Client: Which surface of human neudesin does this nanobody cover?

Target: GQTPRPAERGPPVRLFTEEELARYGGEEEDQPIYLAVKGVVFDVTSGKEFYGRGAPYNALTGKDSTRGVAKMSLDPADLTHDTTGLTAKELEALDEVFTKVYKAKYPIVGYTARRILNEDGSPNLDFKPEDQPHFDIKDEF

Starting nanobody: QLQLVESGGGLVQAGGSMRLSCAASRNIIKLNVGWHRQAPGKQRELVAKILNDWTDYADSVKGRFTISRDNTKNTVYLQMNSLKVEDTAVYYCAAASLSELKRYWGQGTQVTVSS

The two are predicted to dock like this:
């Protein structure tokens, strides 16, 4: 069949560099708290008892912590996007937490440069935004 | 559900040592377990935390306190050496699971350091 005309796209996608994301690590009381999982930046401010300053998972904030989520680890070597060498079980755990915790409970505010752009800075043509239908229902803590 | 029960608190002279225990009702592997304390009229503050082999401490206790765990007993310990009067507080065990989005608190154990 013929290629249809492109549909109107939704709101602009905010890109986060590593330096910009690092500003949202829960050190400032008056700033939101962000973290990225699988290159998706979530606003975890409503979860500050887990992610705020002094909280048990603060180390995951302000960066892409995909590996740490997959391994359930706060080891500094695991506070990175890099999934090299993760087992199938760890990758499955990552997807479960990503879906059932982050996408389900926390609004997306943007995407990391690594997810939106190729290494040469050109647009990643395979990029697709994540779907979060229904943030009109209050989140439970 | 997770129950946490602290024990080992009491009265100790300054310069002394004490070990606190936090017994969990289930497996603590992959839990971030920590000790917090609250002195009268003060906000609760983090003292130490452990996840797997990684540990971290508040500056005020570094070199004096050691957190450790025994996964076969589902227990986390806080060894407190060179105790000071300012260490007097109720000490609470806390645990968090990333996948459950829930924090669990014990009832606390009193530590009183006399001069």
């Amino acid at each position: 069949g013929q290629t249809p005309r492109p549909a109107e796209r939704g709101p602009p996608v905010r890109l986060f560099t590593e330096e910009e994301l690092a500003r949202y690590g829960g050190e400032e009381e008056d700033q939101p708290i962000y973290l990225a999982v699988k290159g998706v930046v979530f606003d975890v401010t409503s979860g500050k008892e887990f992610y705020g300053r002094g909280a048990p998972y603060n180390a995951l904030t302000g960066k892409d912590s995909t590996r740490g989520v997959a391994k359930m680890s706060l080891d500094p070597a695991d506070l990175t996007h890099d999934t090299t060498g993760l087992t199938a079980k760890e990758l499955e755990a990552l997807d479960e937490v990503f879906t059932k915790v982050y996408k389900a409970k926390y609004p997306i505010v943007g995407y990391t440069a690594r997810r939106i752009l190729n290494e040469d800075g050109s647009p990643n043509l395979d990029f697709k935004p994540e779907d979060q239908p229904h943030f009109d229902i209050k989140d439970e803590f | 559900q997770l129950q946490l029960v602290e024990s080992g608190g009491g009265l100790v002279q300054a310069g002394g040592s004490m070990r606190l225990s936090c017994a969990a009702s289930r497996n603590i592997i992959k839990l971030n377990v920590g000790w917090h304390r609250q002195a009268p009229g003060k906000q609760r503050e983090l003292v130490a935390k452990i996840l797997n082999d990684w540990t971290d401490y508040a500056d005020s206790v570094k070199g004096r306190f050691t957190i450790s765990r025994d996964n076969t007993k589902n227990t986390v310990y806080l060894q407190m050496n060179s105790l000071k009067v300012e260490d007097t507080a109720v000490y609470y065990c806390a645990a968090a699971s990333l996948s459950e989005l829930k924090r669990y608190w014990g009832q606390g154990t009193q530590v009183t350091v006399s001069s």

Consultant: A patch of aromatic and aliphatic side chains on loops and neighbouring helices, edged with charges. Structures and binding changes alike are computed from modelled interfaces, not measured. Numbering runs sequentially along each chain, and the template is the best design so far.

Client: Round one is Ser97→Ile + Arg103→Lys in CDR3. The serine grazes target Tyr57; the arginine contacts Glu49, Phe50 and Pro56, hydrogen-bonding to Glu49's backbone. Is stronger binding predicted?

Consultant: No, weaker. No reliable pose emerges, and neither substitution can be blamed alone.

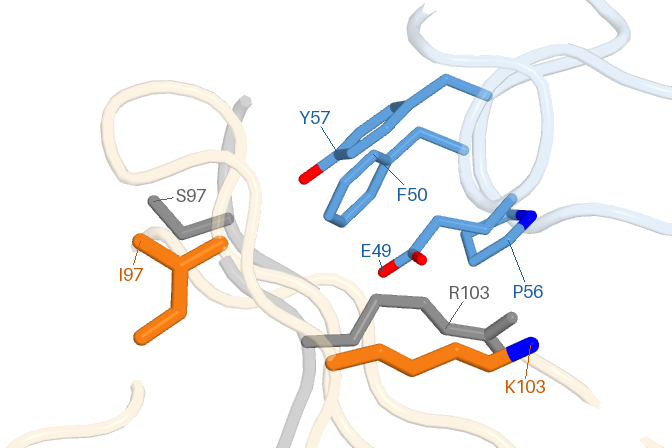
Ser97→Ile + Arg103→Lys near target Glu49, Phe50, Pro56 and Tyr57, with old side chains gray, new ones orange and target residues blue. Each close-up shows one of several predicted models, with close polar atoms joined by dashes; the discussion ignores those that don't recur across predictions.

Client: Lys30→Trp replaces a CDR1 residue brushing target Tyr57 and Met72. Positive, negative or null?

Consultant: Negative for predicted affinity, with placement uncertain. A rigid ring may fit this edge less well than flexible lysine.

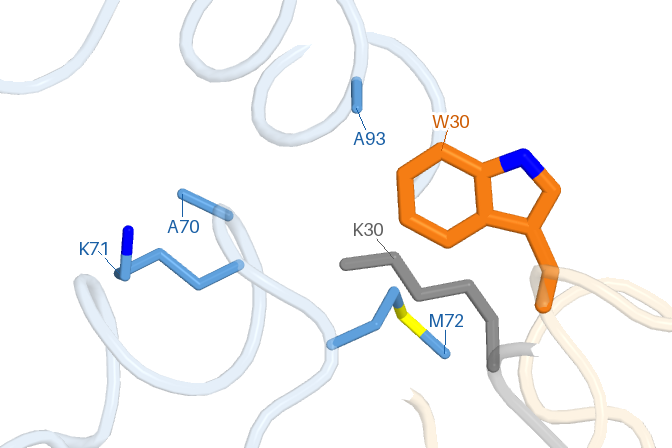
Lys30→Trp near target Lys71 and Met72.

Client: In Leu51→Trp + Ser99→Thr, the CDR2 leucine rests on target Met72, Ser73 and Leu74; the CDR3 serine skims Val97 and Val101. Bad news?

Consultant: No, good news: predicted binding rises, and this becomes the template. Trp51 keeps those partners and adds target Tyr57, while Thr99 settles against Val101. The broad indole plausibly bridges two target loops, though credit belongs to the pair.

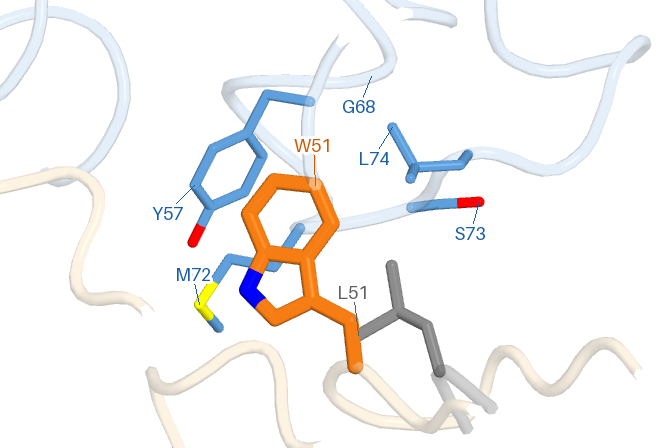
Leu51→Trp near target Tyr57, Met72, Ser73 and Leu74.

Client: Arg103 lies against target Glu49, Phe50 and Pro56. Is the binder worse after Arg103→Glu?

Consultant: Yes, it is predicted to bind worse. Glutamate hardly reaches Phe50 and Pro56; it is shorter, and Glu49 may repel it.

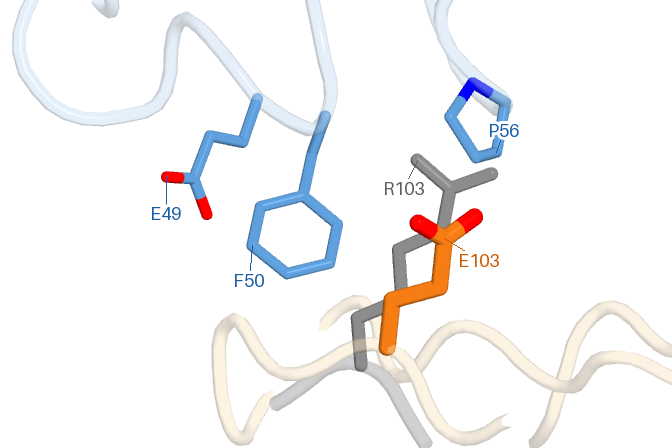
Arg103→Glu near target Glu49, Phe50 and Pro56.

Client: Ala96→Leu + Arg103→Val changes that arginine and a CDR3 alanine touching target Phe50, Pro56 and Tyr57, its backbone hydrogen-bonded to Tyr57. Stronger?

Consultant: No, far weaker in the prediction, without a dependable pose. Crowding at 96 and lost reach at 103 could both contribute.

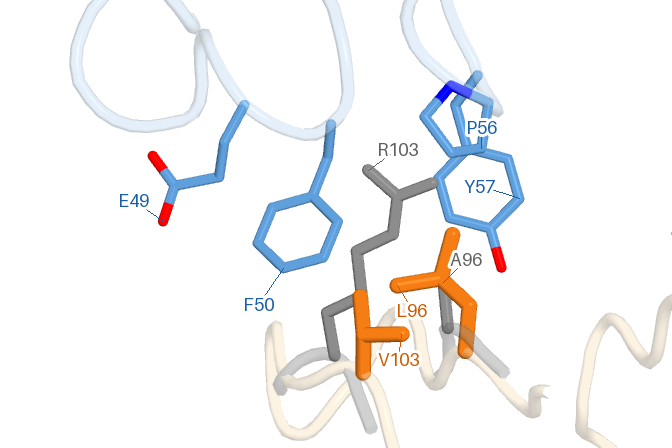
Ala96→Leu + Arg103→Val near target Glu49, Phe50, Pro56 and Tyr57.

Client: Ile29→Ser + Arg103→Glu pairs the same arginine with a CDR1 residue lacking steady contact. What is the effect?

Consultant: Negative, as computed. Ser29 grazes target Met72, Glu103 again makes little contact, and binder Leu98 loses its backbone hydrogen bond to Tyr57. The glutamate alone could explain the decline.

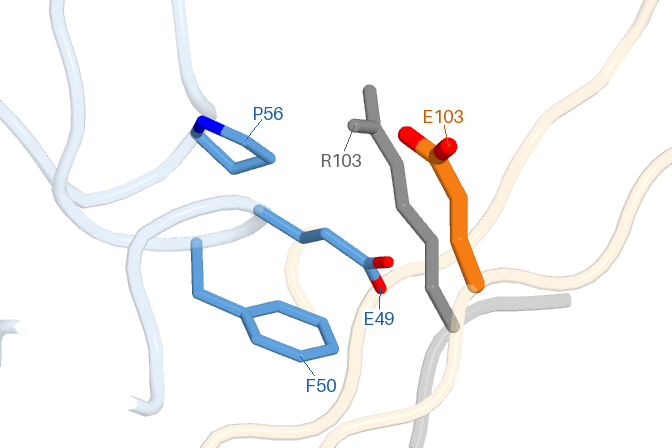
Arg103→Glu beside target Glu49, Phe50 and Pro56.

Client: Trp54 in CDR2 covers target Ser73, Leu74 and Asp75. Is Trp54→Lys bad news?

Consultant: Yes, predicted binding suffers greatly, and the pose is unreliable. A slender, charged chain probably cannot replace the ring's broad contact with this loop.

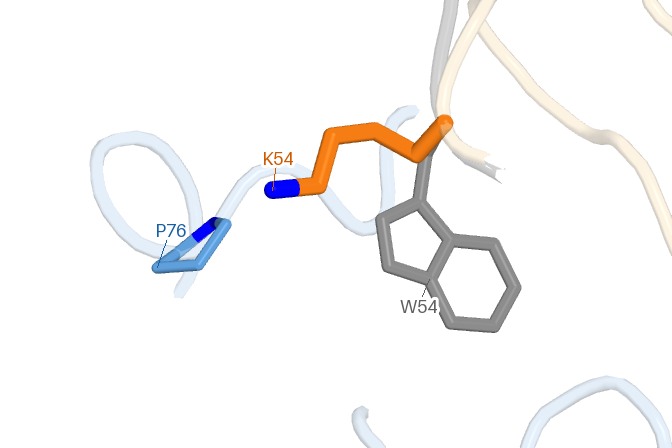
Trp54→Lys near target Pro76, with the old binder laid onto the new pose.

Client: Asn32 in CDR1 hydrogen-bonds to target Pro56's backbone and touches Tyr57. Is the binder worse after Asn32→Leu?

Consultant: No, it is predicted to bind better and becomes the template. Leucine gives up the hydrogen bond but nestles against both rings, suggesting that nonpolar contact is worth more here.

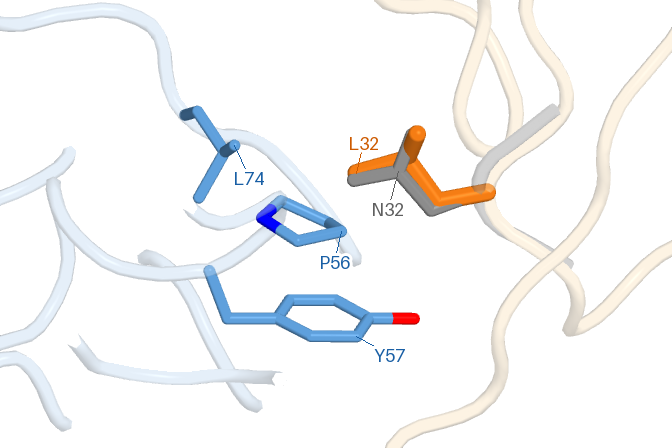
Asn32→Leu near target Pro56, Tyr57 and Leu74.

Client: Lys102 in CDR3 just reaches target Phe50. Is Lys102→Val predicted to bind more strongly?

Consultant: No, more weakly. Valine also only skims Phe50. Binder Leu32 loses target Pro56, but other contacts appear, leaving the cause unclear.

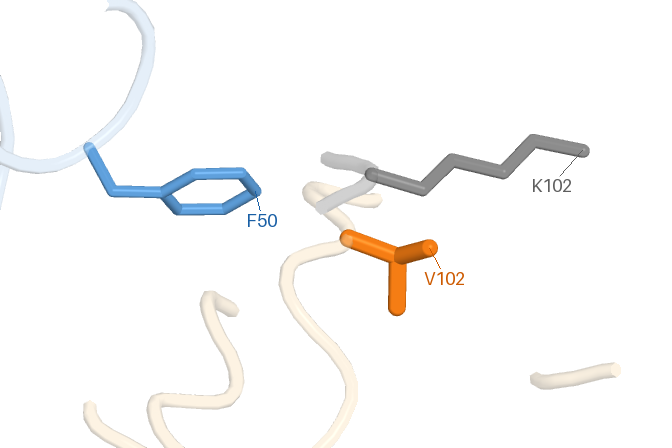
Lys102→Val near target Phe50.

Client: Ile29 now brushes target Met72. Is Ile29→Ser alone positive, negative or null?

Consultant: About null for predicted affinity, so the template stays. Serine makes no steady contact, which supports blaming glutamate in the earlier pairing.

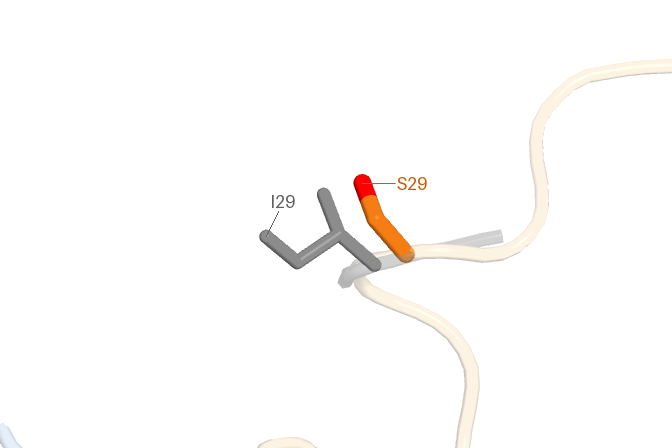
Ile29→Ser, with no target residue close enough to draw.

Client: Leu101 in CDR3 leans on target Phe50. Does Leu101→His hurt?

Consultant: Yes, predicted binding slips slightly. Histidine contacts and hydrogen-bonds to target Lys105 but leaves Phe50, apparently not quite repaying the lost hydrophobic contact.

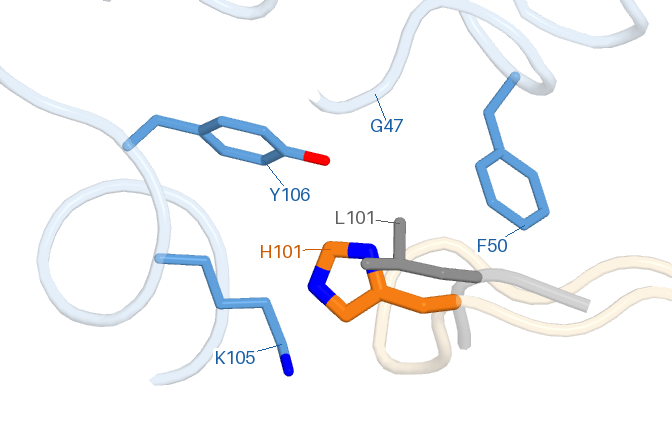
Leu101→His near target Phe50, Lys105 and Tyr106.

Client: Leu31 in CDR1 has no steady target partner. Is the binder worse after Leu31→Phe?

Consultant: No, it is predicted to bind slightly better and becomes the template. Phenylalanine has no steady partner either, so contacts don't explain the gain.

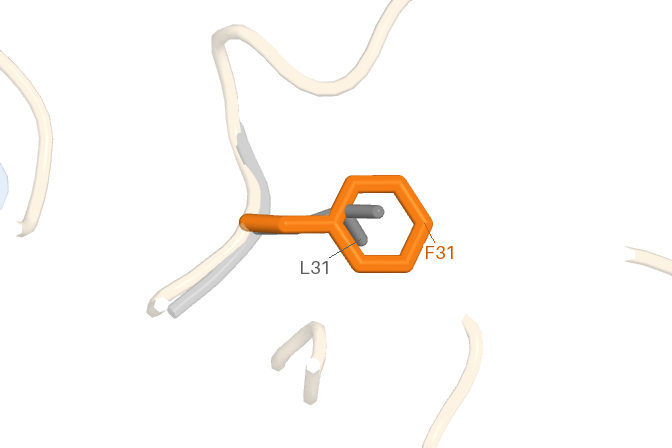
Leu31→Phe, with no target residue close enough to draw.

Client: In Thr99→Leu + Arg103→Tyr, the threonine touches target Val101 and the arginine Pro56. Stronger?

Consultant: No, modelled binding is weaker. Both contacts persist, and Leu99's backbone hydrogen-bonds to target Lys105, but binder Leu98 loses its bond to Tyr57. That loss may outweigh the gain; either substitution could be responsible.

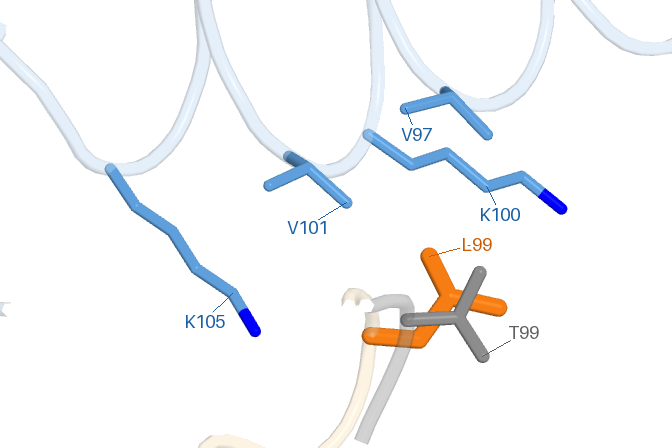
Thr99→Leu near target Val97, Val101 and Lys105.

Client: Ser97 lightly touches target Tyr57. Which way does Ser97→Leu move affinity?

Consultant: The predicted effect is strongly negative. Leucine touches Tyr57 just as lightly, so contacts offer no explanation. CDR3 may need a small or polar residue here to hold its shape, consistent with the isoleucine round.

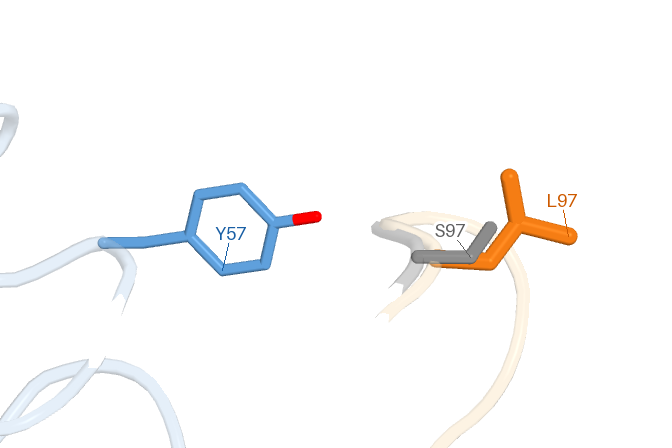
Ser97→Leu near target Tyr57.

Client: Leu32 meets target Tyr57; Ala96 meets Phe50 and hydrogen-bonds through its backbone to Tyr57. Is Leu32→Tyr + Ala96→Phe bad news?

Consultant: Yes, predicted binding suffers. Both rings add target Pro56, and Tyr32 reaches Leu74. Binder Arg103 trades Pro56 for a salt bridge to Glu49, while Trp54 loses Ser73. The combined bulk may displace neighbours.

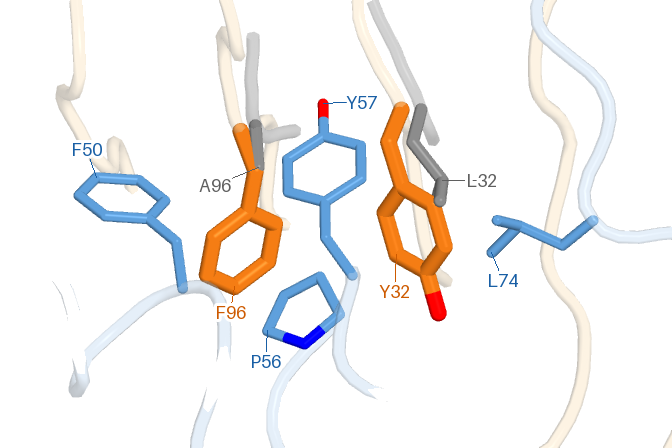
Leu32→Tyr + Ala96→Phe near target Phe50, Pro56, Tyr57 and Leu74.

Client: Trp54 spans target Ser73 to Asp75, and Thr99 touches Val101. Is the binder worse after Trp54→Val + Thr99→Tyr?

Consultant: Yes, it is predicted to bind far worse, with no trustworthy pose. Losing the indole is a likely cause, given the lysine result, although tyrosine may contribute.

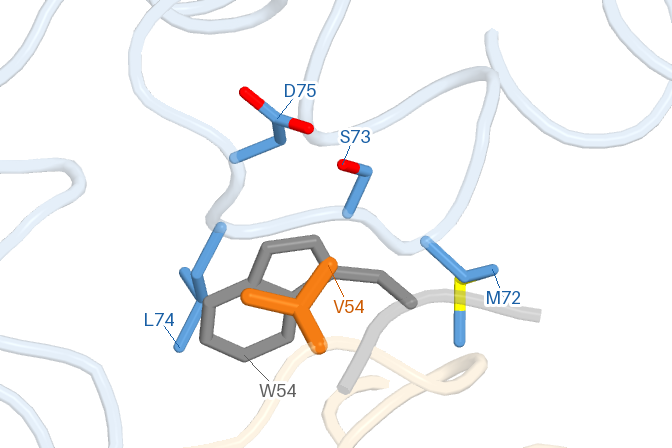
Trp54→Val near target Met72, Ser73, Leu74 and Asp75.

Client: Trp51→Gln + Trp54→Tyr replaces both rings covering target Tyr57 and Met72 through Asp75. Is stronger binding expected?

Consultant: No, far weaker, and placement is uncertain. Smaller, more polar side chains probably cover this surface poorly.

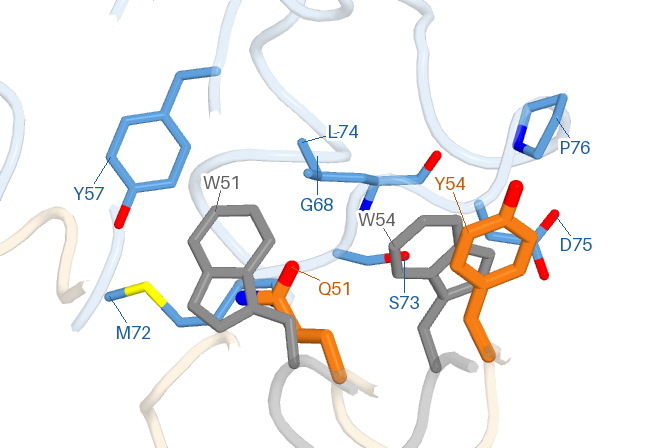
Trp51→Gln + Trp54→Tyr near target Tyr57 and Met72 through Pro76.

Client: Trp51 contacts target Tyr57 and Met72 through Leu74; Arg103 contacts Pro56. What is the effect of Trp51→Glu + Arg103→Met?

Consultant: Strongly negative, as predicted. Glu51 hydrogen-bonds to the backbones of target Ser73 and Leu74 but abandons Tyr57 and Met72, and binder Lys30 and Asn52 also lose Met72. Met103 lies against Phe50 and Pro56. Uncovering hydrophobic surface probably costs more than the new bonds return, though neither substitution is isolated.

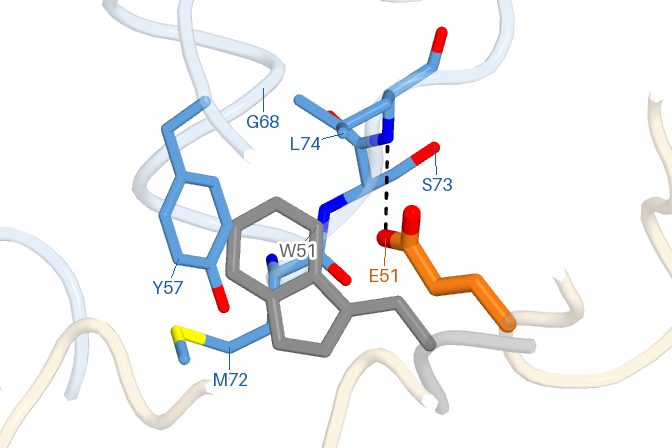
Trp51→Glu near target Tyr57, Met72, Ser73 and Leu74.

Client: Which design is best overall?

Consultant: The template carrying Leu31→Phe + Asn32→Leu + Leu51→Trp + Ser99→Thr. It is predicted to bind far better than the start, with moderate confidence in its interface.

Final nanobody: QLQLVESGGGLVQAGGSMRLSCAASRNIIKFLVGWHRQAPGKQRELVAKIWNDWTDYADSVKGRFTISRDNTKNTVYLQMNSLKVEDTAVYYCAAASLTELKRYWGQGTQVTVSS

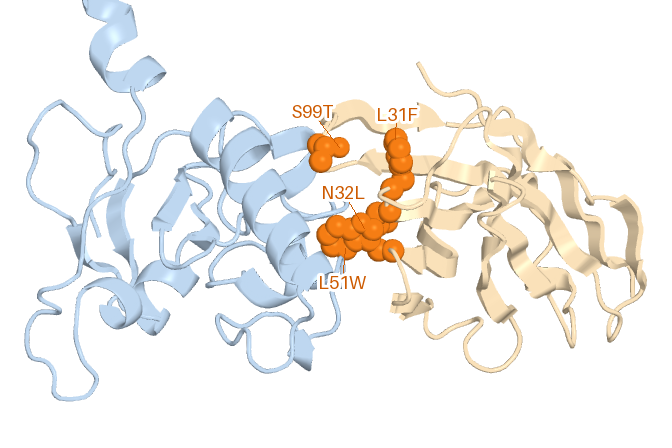
The final complex, with the target pale blue, the binder pale orange and side chains differing from the start as orange spheres.

Client: What does this target want from a binder?

Consultant: The predictions favor tryptophans at binder positions 51 and 54 over the target's Met72 to Asp75 loop, with Asn52 hydrogen-bonding to Lys71's backbone. Around target Tyr57, they favor a medium-sized hydrophobic residue at 32 and backbone hydrogen bonds from Ala96 and Leu98. Binder Thr99 against Val101, Leu101 against Phe50 and Arg103 against Pro56 extend the interface, while Phe31 helps slightly without steady contact.

They argue against shrinking the CDR2 rings, adding bulk at 30 or 97, and placing valine at 102 or an acid at 103. Bulk at 96 also looks unfavorable, though it appears only in pairs. Above all, they discourage trading hydrophobic coverage for extra hydrogen bonds.